Researcher: The target is a cupin domain-containing protein, with this sequence: MGPYTIFHAHELDWQPRREGDPRLAAGLADGLTQSRANLFRYPPGAVGRRHVDPIQEEVFVVLAGTLTVHLGEGDAPERHELAAGSVLAVRPGTALQLSNRGEEELRLFIYGAPPERGETTFLPPIG

The starting antibody Fv, numbered sequentially along each chain, is: VH: QVQLVQSGAEVKKPGASVKVSCKAFGYIFIKHSLHWVRQAPGQGLEWVGWITPSTGVSNYAQKFQGRVTMTRDTSISTAYMELSRLRSDDTAVYYCARQDNENYAFDIWGQGTMVTVSS VL: DIQMTQSPSSVSASVGDRVTIACRASESIYNDVNWYQQRPGKAPQLLIYAASNLQSGVPSRFSGSGSGTDFTLTINSLQPEDFATYYCQQSRKTLRTFGGGTKLEIK

This is the structural model for those sequences.
Amino acid sequence: MGPYTIFHAHELDWQPRREGDPRLAAGLADGLTQSRANLFRYPPGAVGRRHVDPIQEEVFVVLAGTLTVHLGEGDAPERHELAAGSVLAVRPGTALQLSNRGEEELRLFIYGAPPERGETTFLPPIG
Amino acid sequence: QVQLVQSGAEVKKPGASVKVSCKAFGYIFIKHSLHWVRQAPGQGLEWVGWITPSTGVSNYAQKFQGRVTMTRDTSISTAYMELSRLRSDDTAVYYCARQDNENYAFDIWGQGTMVTVSS
Amino acid sequence: DIQMTQSPSSVSASVGDRVTIACRASESIYNDVNWYQQRPGKAPQLLIYAASNLQSGVPSRFSGSGSGTDFTLTINSLQPEDFATYYCQQSRKTLRTFGGGTKLEIK
Repeated sequence: MGPYTIFHAHELDWQPRREGDPRLAAGLADGLTQSRANLFRYPPGAVGRRHVDPIQEEVFVVLAGTLTVHLGEGDAPERHELAAGSVLAVRPGTALQLSNRGEEELRLFIYGAPPERGETTFLPPIG
Repeated sequence: QVQLVQSGAEVKKPGASVKVSCKAFGYIFIKHSLHWVRQAPGQGLEWVGWITPSTGVSNYAQKFQGRVTMTRDTSISTAYMELSRLRSDDTAVYYCARQDNENYAFDIWGQGTMVTVSS
Repeated sequence: DIQMTQSPSSVSASVGDRVTIACRASESIYNDVNWYQQRPGKAPQLLIYAASNLQSGVPSRFSGSGSGTDFTLTINSLQPEDFATYYCQQSRKTLRTFGGGTKLEIK
């Protein structure tokens, strides 16, 4: 295993997260040991799962389009619209839901540490 | 080859403690959470708890709170489950299982460790 | 806690038969159901994740379906190695819960 891995844009392996999920992900974790990273493509209208991770902190970088993020628990969480170039850092224990409520493709870089998913709690989705 | 290998069978008296080990092979140990599940003879599967190997953070099912401790040694890719104040109804096969990061299913299981608690 | 009710508790069938096993959750778990096979004396093995997705290496005669609260594992054209106990599991909540199991026996 070498000390680095280069993921060229044309070599990215875009896969759906699961059957019927409109979102595509390209995994970068094979190049990492202490953290995990993914690139995501959210088509218009795509909604991620609302969740809380008790262990993993995450960083979200908006590469293209506009990210809609809901932060917090309950039925009235904070809603934020983040344009390309925006960065969101989330500590463990913060509920979040990512979505593309716009008309253009949303592209994200998502980074998390530690690399394993904790005991994730999934919440009822917001709208 | 990805696998989890557990320590051998244990016979204990009531009131004693048991420590079961689970060694990971073929993957980077800290990239996956590990779970412990037990199965009493002739019975179904019962979740005991979970550990995040990178941080050592763990959580336990309510019925085991105060009696179970889950730890790990990342230098040897090994997780441990210790159950104290053993009772005869703790007699079971204890499994470790690896959590898949995408679907949260238990995609790799250890072979199981029989723990027998008898007077 | 999410209760997982599995039925039947046992079923007798012949090689070549089609068998259907049901699992019901006490609340909606969307598609967060996994299915495991446990052969006698062996550890469980993952068959199906996210209600309907076959784990790598699982024969195509196995299939899963359902969403919300009602889920089904189907085995088409039973083989001798399929006689085992099957468990559903919810992974929606932190505390994992399993169905009570379905023992599939040779007739």

Modeller: All structures and binding effects here are model predictions, and none is measured.

Researcher: With H: and L: marking the binder's heavy and light chains, and target residues unprefixed, what does L:Asn31Asp do?

Modeller: Computed binding goes up sharply, and this becomes the working design. In CDR-L1, a hydrogen bond to Arg18 becomes a salt bridge. Aspartate adds negative charge at nearly the same size, which probably suits the arginine.

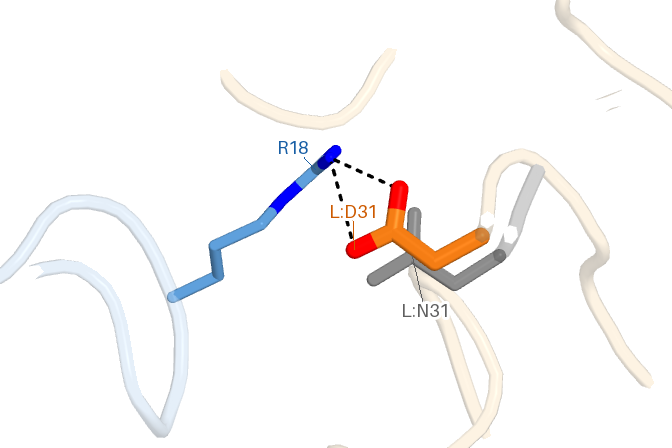
L:Asn31Asp beside Arg18, with the old side chain gray, the new one orange and target residues blue. The close-ups each come from a single predicted structure, whose polar contacts are dashed; the text counts only contacts that most of the models share.

Researcher: What about H:Gln99Thr, in CDR-H3?

Modeller: It is predicted to be tolerated, with no gain, so glutamine stays. Threonine trades a hydrogen bond to the Arg117 backbone for packing against Gly118. New hydrogen bonds from H:Ser33 and H:Thr52 to Glu119 may offset the loss.

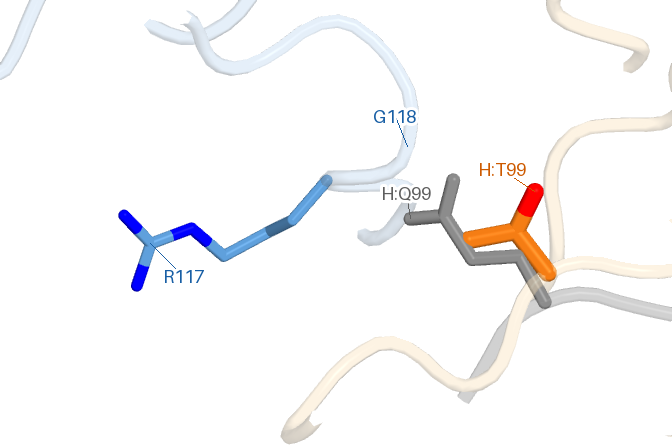
H:Gln99Thr with target residues Arg117 and Gly118.

Researcher: How does H:Thr52Ser + H:Glu102Asp fare?

Modeller: The pair is predicted to be advantageous and joins the working design. In CDR-H2, serine still rests against Ile55 and hydrogen-bonds to Glu116, which threonine only touches. In CDR-H3, the shorter aspartate keeps the salt bridges to Arg17 and Arg36. The new hydrogen bond may help, but neither mutation can be credited alone.

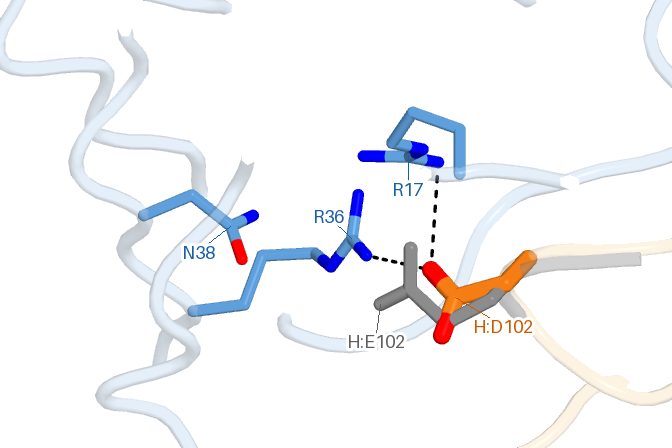
H:Glu102Asp with target residues Arg17, Arg36 and Asn38.

Researcher: And H:Asn101Gln, in CDR-H3?

Modeller: Computed binding goes down, so asparagine stays. It hydrogen-bonds to the Arg117 backbone, whereas glutamine only grazes Arg36, Pro115 and Arg117. H:Ser33 also loses its bond to that backbone. The extra methylene probably carries the amide out of position.

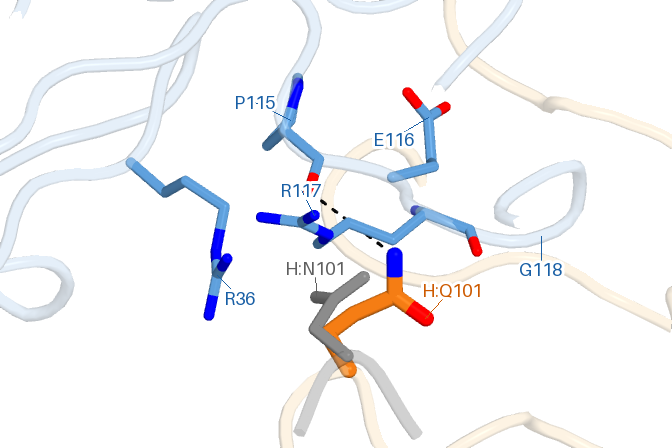
H:Asn101Gln with target residues Arg36 and Pro115 through Gly118.

Researcher: What happens with L:Leu95Pro, in CDR-L3?

Modeller: Computed binding rises, and proline is carried forward. Leucine's backbone hydrogen bond to Glu119 disappears, leaving only a faint contact, but neighbouring L:Thr94 gains a hydrogen bond to that glutamate. Proline restricts the backbone, so it may hold the loop in a useful shape.

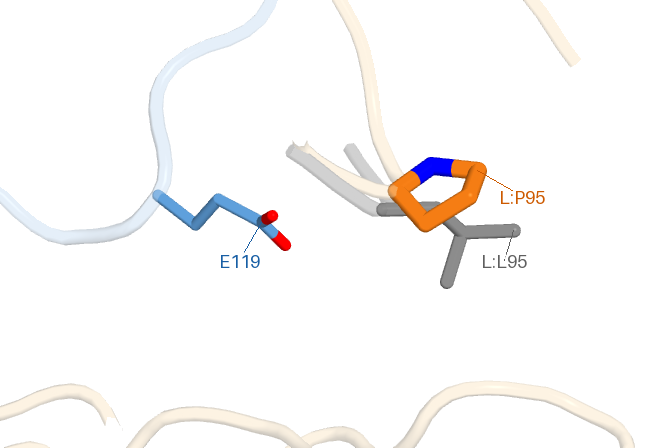
L:Leu95Pro beside target residue Glu119.

Researcher: What does H:Tyr104Phe + L:Arg92Tyr do?

Modeller: Computed binding is about level, and neither mutation is kept. In CDR-H3, phenylalanine loses the hydrogen bond to Arg117 but still lies against Arg117, Thr120 and Phe122. In CDR-L3, tyrosine removes a positive charge near Arg49 and keeps the Phe122 contacts, but gives up a hydrogen bond to the Leu123 backbone. These effects may be small, or may cancel.

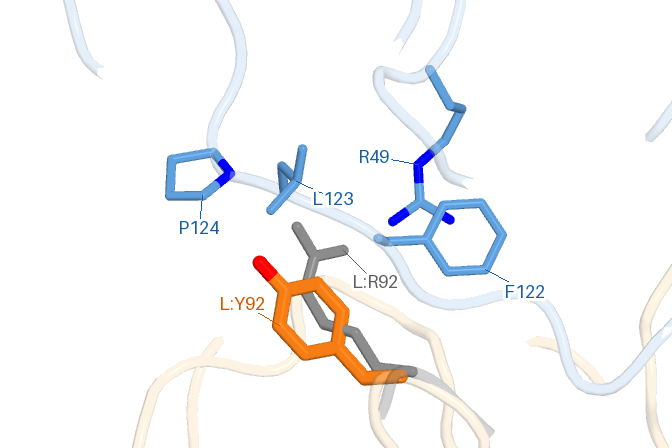
L:Arg92Tyr with target residues Arg49, Phe122, Leu123 and Pro124.

Researcher: How about L:Pro95Tyr?

Modeller: It is predicted to be severely damaging, so proline remains. Where proline brushes Glu119, tyrosine finds no lasting contact. The heavy chain also loses packing, between H:Trp47 and Glu119, H:Ser52 and Ile55, and H:Ser54 and Pro114. The bulky ring may distort CDR-L3 and shift its neighbours.

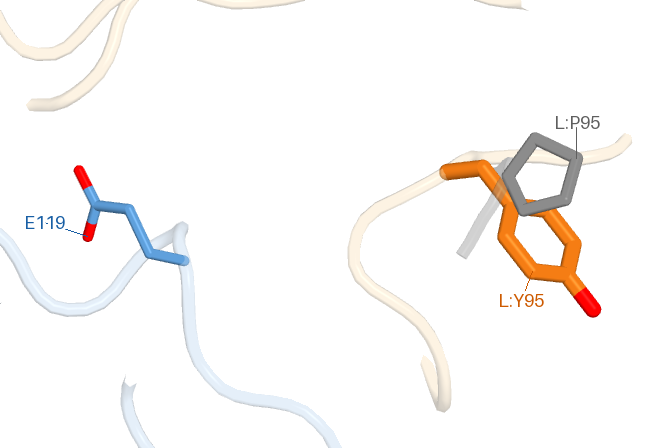
L:Pro95Tyr beside target residue Glu119.

Researcher: And the variant L:Tyr30Phe + L:Pro95His?

Modeller: Computed binding drops steeply, and the working design stands. In CDR-L1, phenylalanine sits against Pro125 as tyrosine does. Histidine gains a backbone hydrogen bond to Glu119, but L:Thr94 loses its bond there, and H:Ser54 loses contact with Pro114. Replacing proline seems the likelier cause, though this variant does not isolate it.

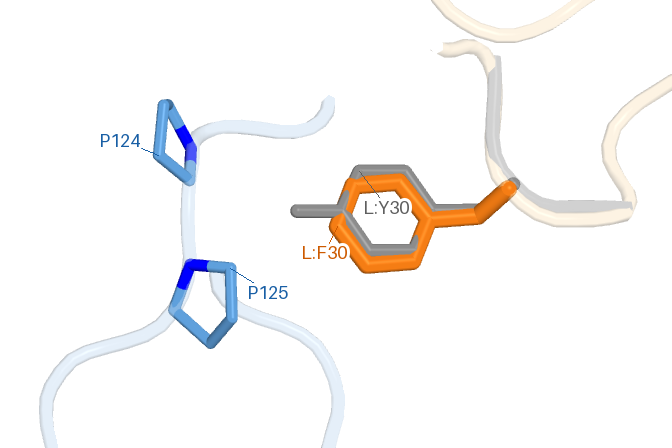
L:Tyr30Phe with target residues Pro124 and Pro125.

Researcher: What is the effect of H:Gln99Ile?

Modeller: This mutation is predicted to be damaging and is dropped. In the working design, glutamine hydrogen-bonds to the backbone of Arg117 and Gly118, while isoleucine cannot and makes no stable contact. Since threonine is tolerated, the position may prefer a polar side chain.

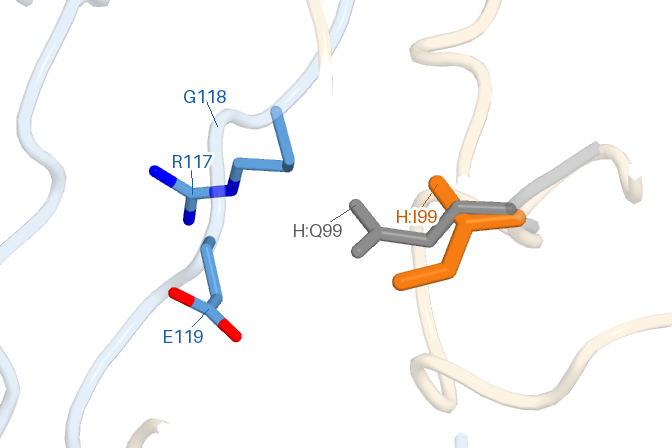
H:Gln99Ile with target residues Arg117, Gly118 and Glu119.

Researcher: How does L:Tyr30Ala compare?

Modeller: Computed binding hardly moves, and tyrosine is retained. Alanine gives up the packing against Pro125, and L:Arg92 loses its hydrogen bond to the Leu123 backbone. Those contacts apparently contribute little.

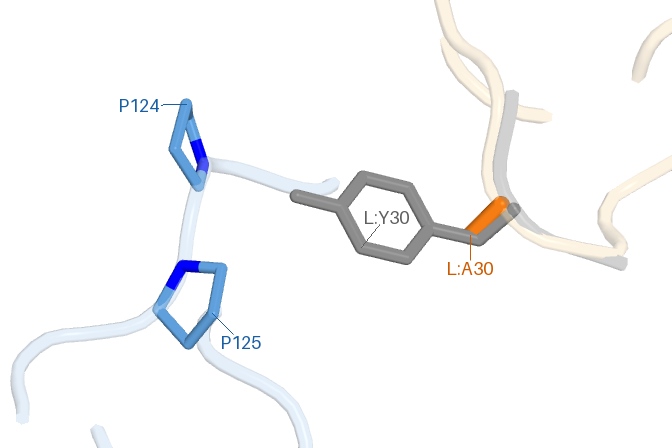
L:Tyr30Ala with target residues Pro124 and Pro125.

Researcher: What about H:Asn59Tyr + H:Asp102Trp?

Modeller: Together they send computed binding down, so neither is adopted. In CDR-H2, tyrosine loses asparagine's marginal contact with Glu119. Tryptophan lies against Arg17, Ala25 and Asn38 and bonds to Arg17 through its own backbone, but forfeits the salt bridges to Arg17 and Arg36. Losing that charge pairing is a plausible cause, although either mutation could contribute.

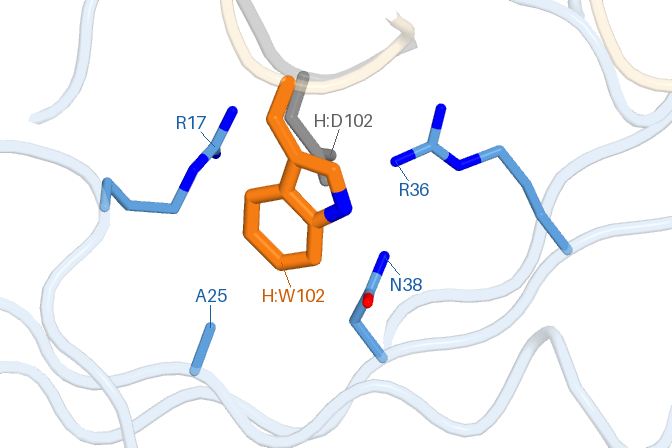
H:Asp102Trp with target residues Arg17, Ala25, Arg36 and Asn38.

Researcher: And L:Lys93Ala, in CDR-L3?

Modeller: It is predicted to be tolerated, without benefit, so lysine stays. Lysine only skims Thr121 and Phe122, and alanine still skims Thr121, so there is probably little to lose.

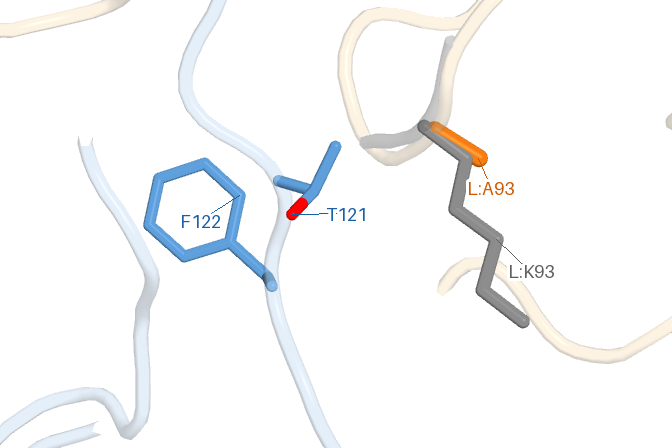
L:Lys93Ala with target residues Thr121 and Phe122.

Researcher: What happens with H:Lys31Tyr + L:Pro95Tyr?

Modeller: Computed binding goes down sharply, and the pair is set aside. In CDR-H1, lysine hydrogen-bonds to the backbone of Ala29 and Leu32. Tyrosine instead bonds to the Ser35 backbone and spreads over Ala29, Thr33, Ser35, Arg36 and Pro115, while H:Ile28, H:Ile30 and H:Ser33 lose contacts. L:Tyr95 again fails to engage the target. That mutation alone is predicted to be severely damaging, so the effect of H:Lys31Tyr remains unclear.

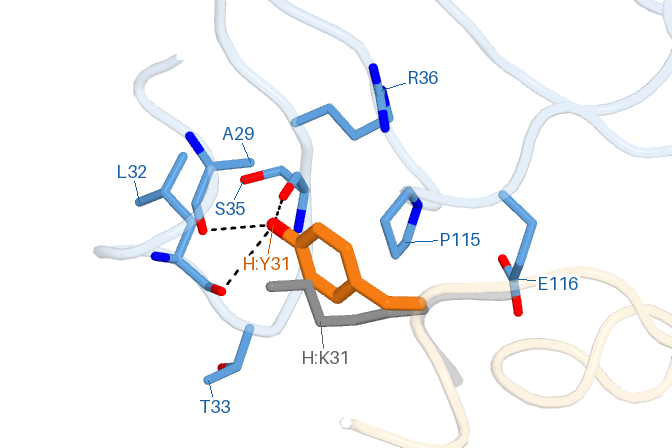
H:Lys31Tyr with target residues including Ala29, Leu32, Ser35 and Pro115.

Researcher: What does L:Arg92Tyr do by itself?

Modeller: Computed binding is essentially unchanged, and arginine remains. Both residues lean on Phe122 and share a backbone-to-backbone hydrogen bond with it. Tyrosine removes the like charge near Arg49 but loses the bond to Leu123, so the trade may be roughly even. This also suggests that H:Tyr104Phe costs little in the earlier pair.

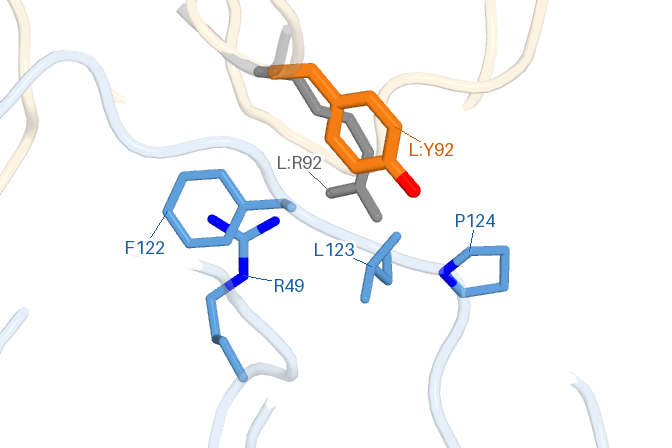
L:Arg92Tyr with target residues Arg49, Phe122, Leu123 and Pro124.

Researcher: Which design ranks best overall?

Modeller: The one carrying H:Thr52Ser + H:Glu102Asp + L:Asn31Asp + L:Leu95Pro. Its computed binding is far above that of the starting design, and its interface is predicted with confidence. Its sequence is: VH: QVQLVQSGAEVKKPGASVKVSCKAFGYIFIKHSLHWVRQAPGQGLEWVGWISPSTGVSNYAQKFQGRVTMTRDTSISTAYMELSRLRSDDTAVYYCARQDNDNYAFDIWGQGTMVTVSS VL: DIQMTQSPSSVSASVGDRVTIACRASESIYDDVNWYQQRPGKAPQLLIYAASNLQSGVPSRFSGSGSGTDFTLTINSLQPEDFATYYCQQSRKTPRTFGGGTKLEIK

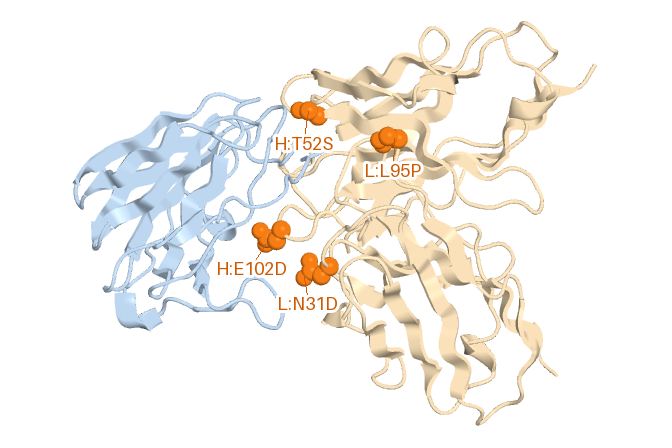
The whole final complex, with the target pale blue, the binder pale orange and side chains that differ from the start as orange spheres.

Researcher: What does this target want from a binder?

Modeller: The predictions favor acidic side chains facing its arginines: L:Asp31 at Arg18, L:Asp32 at Arg18 and Arg49, and H:Asp102 at Arg17 and Arg36. Of these, only L:Asp31 has its benefit isolated.

Along the target loop from Pro114 to Phe122, they favor well-placed hydrogen bonds, with H:Ser52 and H:Ser54 meeting Glu116, and H:Ser33, H:Gln99 and H:Asn101 meeting the Arg117 backbone. H:Trp50 and H:Tyr104 add aromatic packing, and L:Pro95 probably shapes CDR-L3 so that L:Thr94 reaches Glu119.

There is room for change at L:Tyr30, L:Arg92 and L:Lys93. The predictions argue against a bulky aromatic in place of L:Pro95, a longer amide at H:Asn101, a hydrophobic replacement for H:Gln99 and, less certainly, giving up the charge of H:Asp102.